User: How can a small binder grip a site where leucines and a tryptophan lie among serines and charged side chains? The target is a DUF7768 domain-containing protein from Microbacteriaceae.

Target sequence: MSNVTFISAPARESAATATDLAAVKARHPSFKTKVIIESPLASPSKSGLGLNQLYGRAALRDSLLRGEAPMASHMLYAQKFVLDDTDELEREIGMVAGFAWLALVDRVVVYVDRGISNGMREGIRRAEELNVIVEERSIPGWERG

Starting minibinder, 65 residues: MKNLLKLFKTLIKPLPEKELRDMSIETLENMLDEGPDEEGVSKEEVEKSFKVVAKMYKEKEKEKK

The two are predicted to dock like this:
């Protein structure tokens, strides 16, 4: 809504925008539940890292198809040219940014099919410190093989 | 070399997305370069992971049809 009118026609653009957004939300219930995704990333081997990256994408997809709005900050921030997780200051920046998201979500979902790493345990501890619900989850079919 | 071709046809070629295939090829190549005494992953673990990912995509294709 433009704040300067705004007496005779102020809501028309806002009403149309709100109607369009409502229609989008009705088709995509994921707008209602925001979640932080925890999954492993770091690995002592390049192939383990590769599997963890594939697993994290599968976890995001699984969450999206369940109608959630997932955020996997560890996968987003630890990319080349984004943040260097081995640099102490840059790691701290990523952590603080992750805390900002953690305070805004409905729960943390921990995808456990490849184990629970120390980084994931720290994310769980931080969620508990902020009284954010923590849920463990498996991707259908992944655990069994 | 023939082992790589068989793995490609079995595990990589069924993957529908180019980026997904590229990531999977790199993972497979790294597994083979690291050898059997490397910490991390076995051939069986890689095979399981790629098959689950391929299945997740195929289920999406069925929903569109």

Expert: It has to cover nonpolar surface while finding partners for the polar groups it takes out of water. All structures and outcomes here are computed estimates of the interface, untested by experiment. Each mutant is compared with the parent, the best design so far, and every swap is in the binder.

User: What does S49K+V53H do?

Expert: It scores below the starting design. In helix 3, a small serine becomes a long, positive lysine, and a nonpolar valine becomes a polar histidine. Neither design has a reliable placement on the target, so contacts cannot explain the difference.

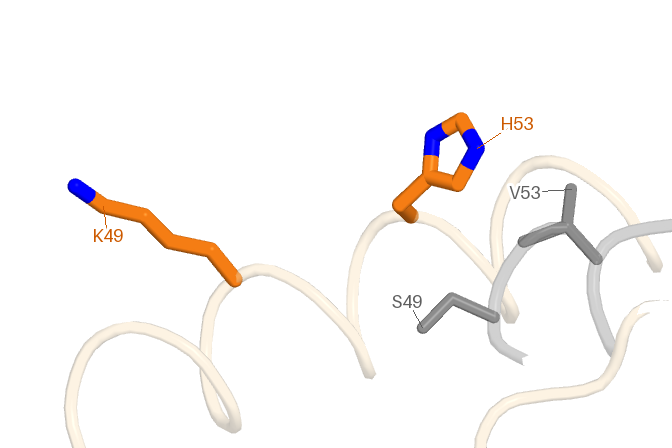
S49K+V53H, with the old binder overlaid on the new pose, old side chains gray and new ones orange; target residues, blue in other close-ups, are too distant to appear. Each close-up shows one of several predicted models, with close polar atoms joined by dashes; the discussion ignores those that don't recur across predictions.

User: What about V41P, in the loop between helices 2 and 3?

Expert: Here it is predicted to be harmful. Proline restricts the backbone and removes its amide hydrogen, but with the docking uncertain before and after, it is unclear whether either change matters.

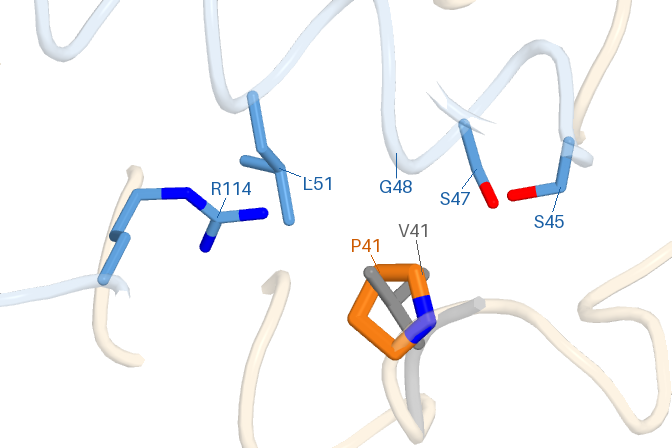
V41P beside target S45, S47, G48, L51 and R114.

User: And E34Q+M56Q?

Expert: The pair underperforms in silico. Helix 2 loses a negative charge and helix 3 trades a greasy methionine for an amide. There is no dependable pose to interpret, and the effects of the swaps cannot be separated.

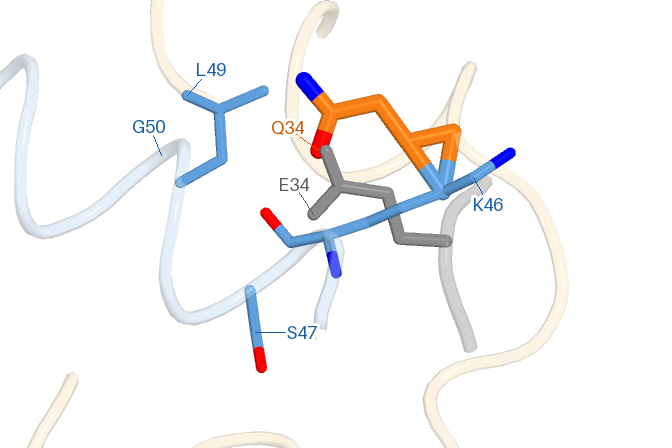
E34Q near target K46, S47, L49 and G50, with the old binder overlaid on the new pose.

User: How does L20Y fare?

Expert: It is predicted to weaken binding. A leucine in helix 2 becomes a larger aromatic residue with a hydroxyl. The binder still has no settled position, which leaves the cause open.

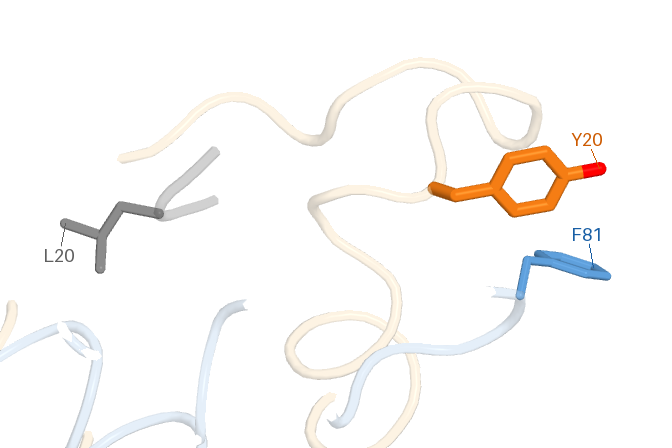
L20Y and target F81, with the old binder superimposed on the new pose.

User: What happens with E39Y+V53K?

Expert: This mutant scores below the parent. Replacing a loop glutamate with tyrosine and a helix 3 valine with lysine makes the binder more positive, but yields no trustworthy contacts to examine.

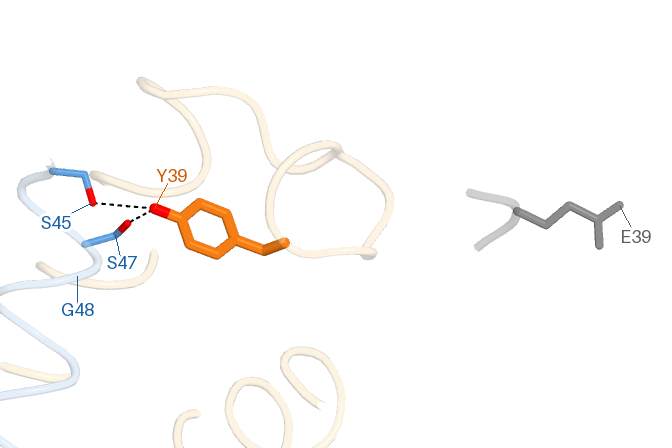
E39Y near target S45, S47 and G48, with the old binder overlaid on the new pose.

User: What about N30S+E39K?

Expert: It is predicted to bind more weakly. A polar side chain in helix 2 shrinks and the charge at loop position 39 reverses. The placement remains unresolved, so neither swap can be singled out.

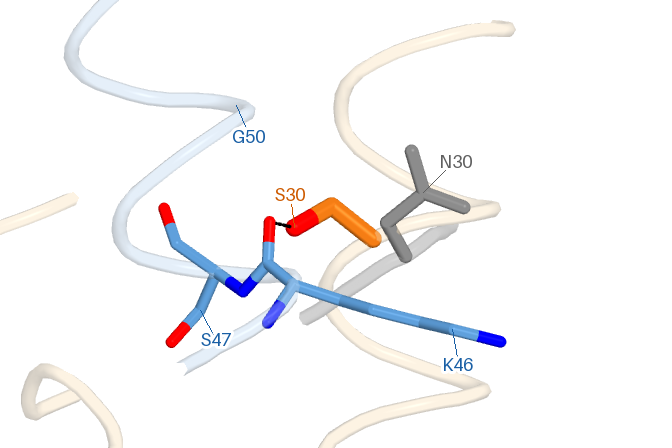
N30S near target K46, S47 and G50, with the old binder superimposed on the new pose.

User: And V52E+M56W, both in helix 3?

Expert: Together they are predicted to be harmful. They put an acid and a bulky indole on neighbouring turns, reshaping a nonpolar patch, though no reliable pose shows the consequences. The starting design remains the parent.

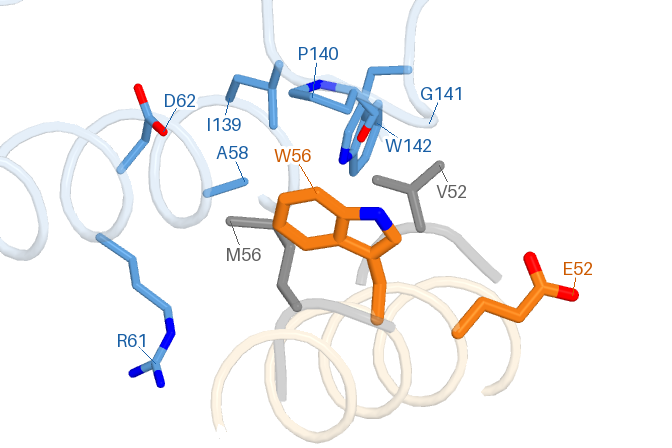
V52E+M56W with target A58, R61, D62 and I139 through W142.

User: What does E39D do?

Expert: It outperforms the parent in silico and is carried forward. The binder now has a credible pose, in which its D39 rests against target P44 and forms a backbone hydrogen bond to target S45. Aspartate keeps the charge of glutamate but is a methylene shorter, which may let the binder's loop fit more closely against this target loop.

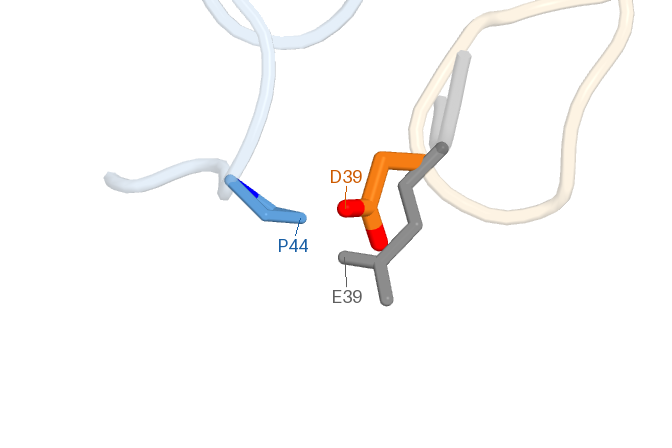
E39D beside target P44.

User: How about E19K, in helix 2?

Expert: It scores far below the new parent. Binder E19 forms a salt bridge with target R57, whereas the lysine mutant cannot be placed reliably. The likely reason is that reversing the charge turns attraction into repulsion.

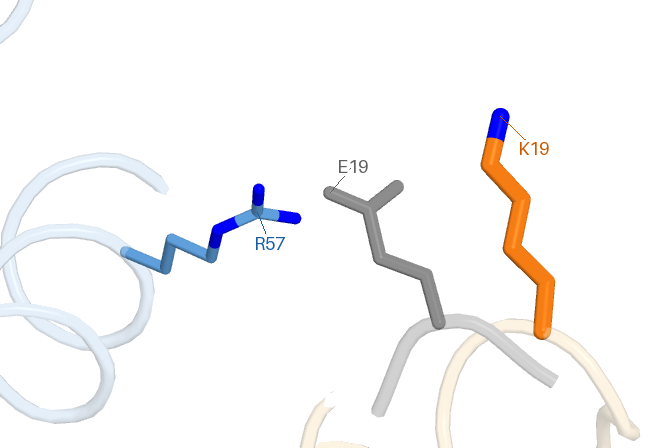
E19K and target R57, with the mutant overlaid on the parent's pose.

User: And E61D, near the end of helix 3?

Expert: That swap is predicted to weaken binding. Binder E61 has no persistent partner on the target, so contacts do not explain why the pose becomes uncertain. Aspartate generally suits helices less well than glutamate, making an indirect effect possible.

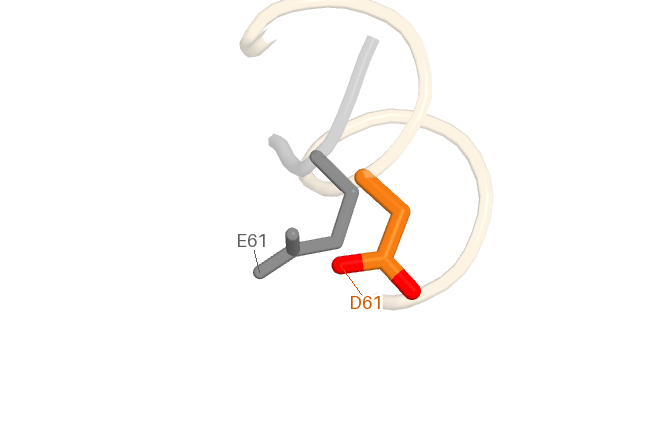
E61D, with no target residue near enough to draw.

User: What comes of G40A+F50L?

Expert: The mutant is predicted to bind much more weakly. In the parent, loop residue G40 only grazes target S45 and S47, and F50 in helix 3 brushes target L54; the mutant has no clear placement. The loop may need glycine's backbone freedom, or the phenyl ring may support the binder's fold, but this pair cannot distinguish those ideas.

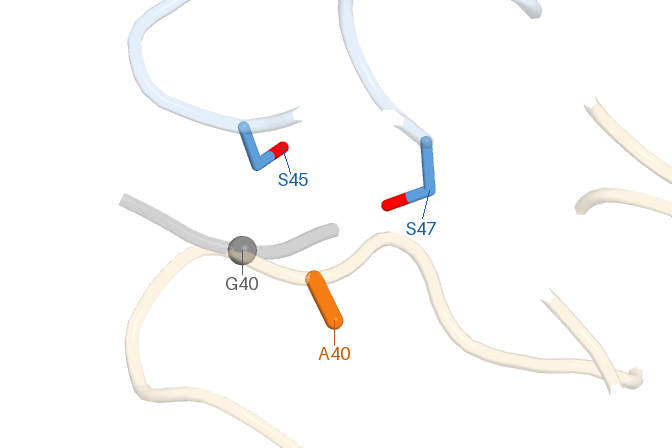
G40A beside target S45 and S47.

User: What about D39Y?

Expert: It underperforms in silico. The pose that sets binder D39 against target P44 and S45 is no longer dependable. A short acid seems to suit this loop position, since both the longer glutamate and the bulky, neutral tyrosine score below aspartate.

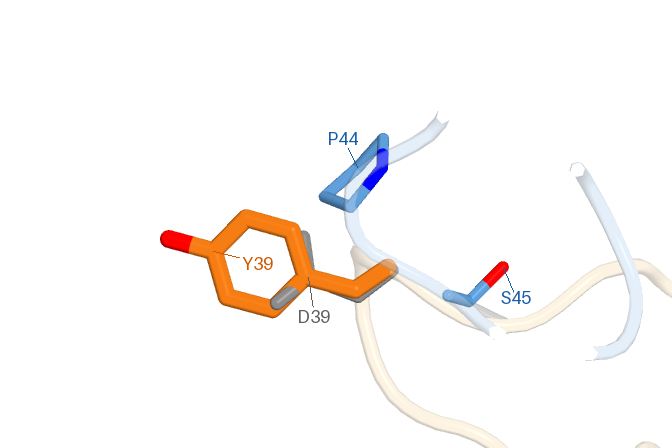
D39Y with target P44 and S45.

User: How does K48R+S49G, in helix 3, fare?

Expert: It scores far above the parent and takes its place. Binder R48 does what the lysine does, lying against target W142 and hydrogen bonding to its backbone. Binder S49 also presses on that tryptophan, while G49 only skims it and target L51. Meanwhile, binder V53 gains contact with target L54.

Removing the serine side chain may let the helix settle against this nonpolar patch, despite glycine's usual cost in a helix. Arginine could contribute too, as neither swap is tested alone.

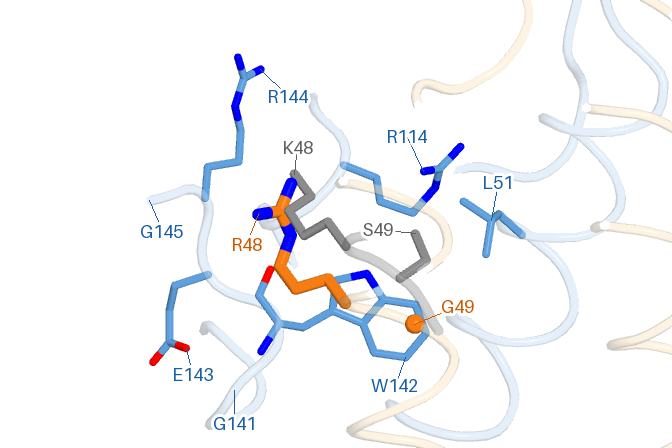
K48R+S49G with target L51, R114 and G141 through G145.

User: What does N30D+M31L do in helix 2?

Expert: It is predicted to be very harmful. The parent's N30 lies against target K46 and S47, with M31 just reaching S47, and the mutant loses that defined pose. An acid near a lysine might look attractive, but partly burying a charge can cost more than it returns. The branched leucine could also be responsible.

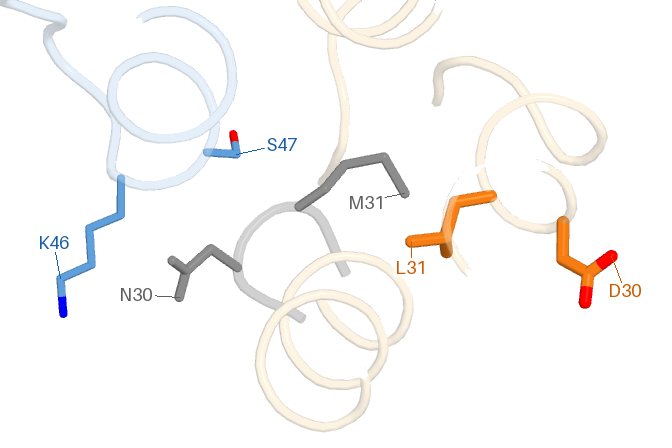
N30D+M31L near target K46 and S47, with the mutant overlaid on the parent's pose.

User: And M31Q+E34S?

Expert: This pair falls far below the parent in silico. Binder E34 hydrogen bonds to the backbone of target K46 and S47, and to the S47 side chain. Serine is probably too short to do the same, and the mutant's docking is uncertain. Changing the lightly engaged binder M31 may add to the loss.

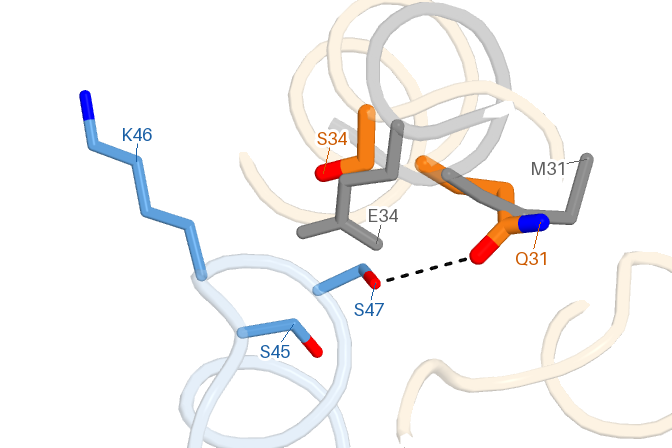
M31Q+E34S with target S45, K46 and S47.

User: What about N30T alone?

Expert: Much weaker binding is predicted. The fit of binder N30 against target K46 and S47 gives way to an unreliable pose. Threonine is also neutral and polar, but it branches next to the backbone and lacks the amide, suggesting that this position needs more than polarity.

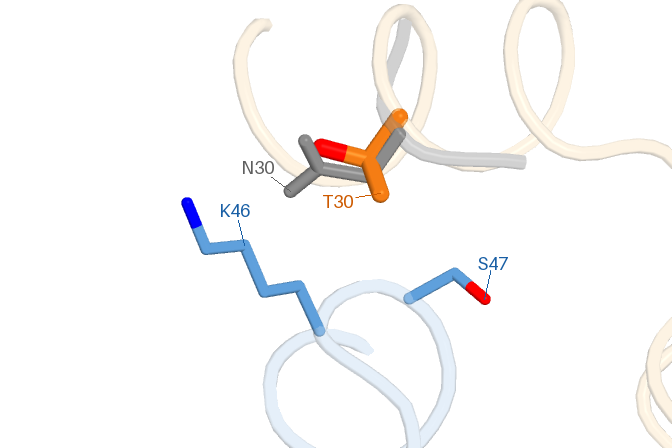
N30T beside target K46 and S47.

User: What happens with S24M+T27M, in helix 2?

Expert: It scores below the parent. Binder S24 grazes target L54, while M24 finds no lasting partner. Binder T27 sits against target S47, G50 and L51, and M27 keeps only G50 and L51. Although binder F50 now packs against target L54, the added nonpolar bulk apparently does not make up for what is lost.

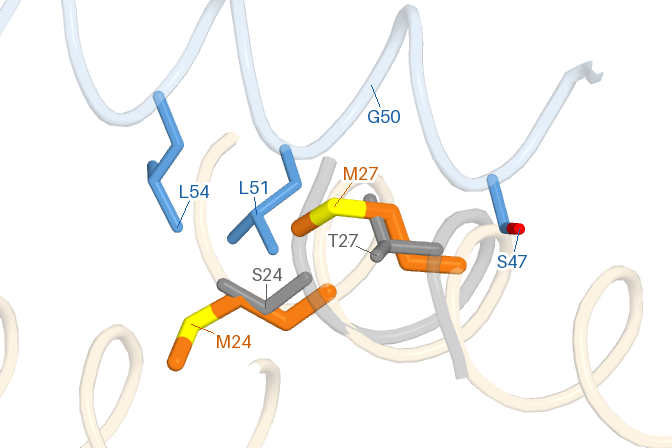
S24M+T27M with target S47, G50, L51 and L54.

User: And E34A alone?

Expert: It is predicted to weaken binding sharply. Alanine cannot make the glutamate's hydrogen bonds to target K46 and S47, and the binder loses its defined placement. Those residues begin a target helix, where exposed backbone amides typically welcome a carboxylate. Losing such a cap would explain this result and fit the mutant containing E34S.

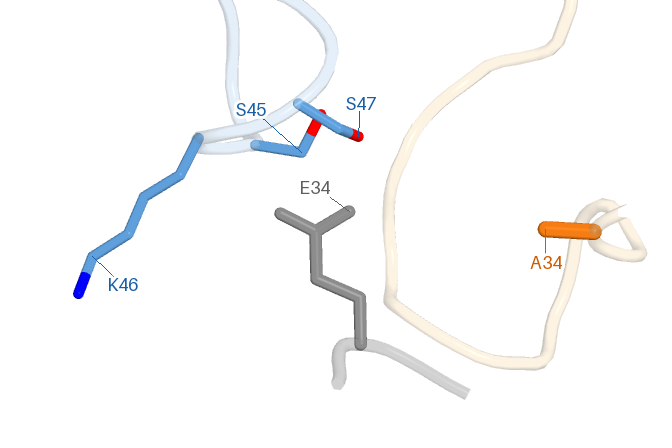
E34A near target S45, K46 and S47, with the mutant superimposed on the parent's pose.

User: What does T27V+V41P do?

Expert: It is predicted to strengthen binding, and both swaps are kept. Binder V27 touches only target G50, giving up threonine's contacts with S47 and L51. In the binder's loop, P41 loses valine's backbone hydrogen bond to target S47, but still lies against S47 and L51 and adds G48. Binder V53 also loses its contact with target L54.

These contacts do not readily explain a gain. Proline may hold the loop in a suitable shape, or valine may be easier to bury than threonine. Since V41P alone underperforms on the starting design, either its effect depends on the surrounding sequence or T27V supplies the benefit.

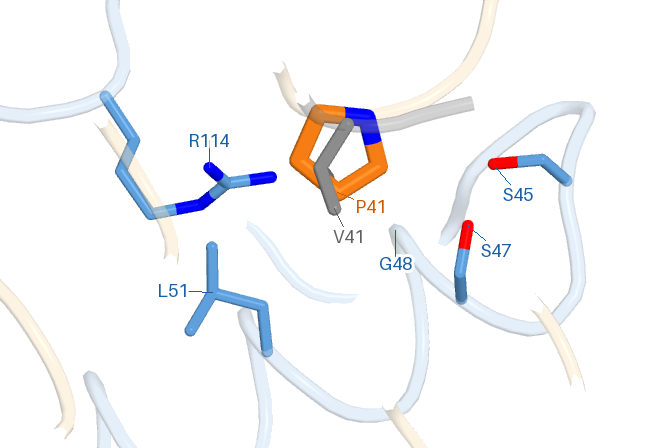
V41P with target S45, S47, G48, L51 and R114.

User: Which design is best overall?

Expert: The one carrying T27V+E39D+V41P+K48R+S49G. It scores far above the start, and its interface is modelled with confidence.

Final sequence: MKNLLKLFKTLIKPLPEKELRDMSIEVLENMLDEGPDEDGPSKEEVERGFKVVAKMYKEKEKEKK

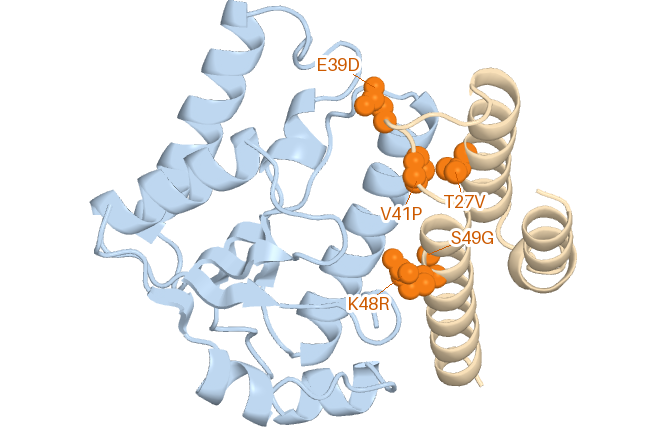
The whole final complex, with the target pale blue, the binder pale orange and side chains that differ from the start as orange spheres.

User: So what does this target want from a binder?

Expert: The predictions favor a close fit around target P44 through L51. On the binder, that means glutamate at 34 to hydrogen bond with the start of the target helix, asparagine at 30 beside it, and the short aspartate at 39. Compact, nonpolar V27 and P41 are favored as a pair.

They also favor acids facing the target's arginines. Binder E19 with target R57 has the most direct support. Salt bridges from binder E45 to target R114 and from binder E63 to target R61 appear in the final model, but no swap tests them.

Near target W142, the favored combination is binder R48, which reaches the target backbone, and tiny G49, with binder V52 and V53 against the tryptophan. Methionines extend the modelled packing: binder M23 lies on target Q53, L54 and R57, and binder M56 on target A58 and R61.

The predictions argue most strongly against reversing the binder's charge at 19, trimming the glutamate at 34 or putting threonine at 30, and against G40A+F50L and N30D+M31L. Tyrosine at 39, aspartate at 61 and paired methionines at 24 and 27 are also disfavored.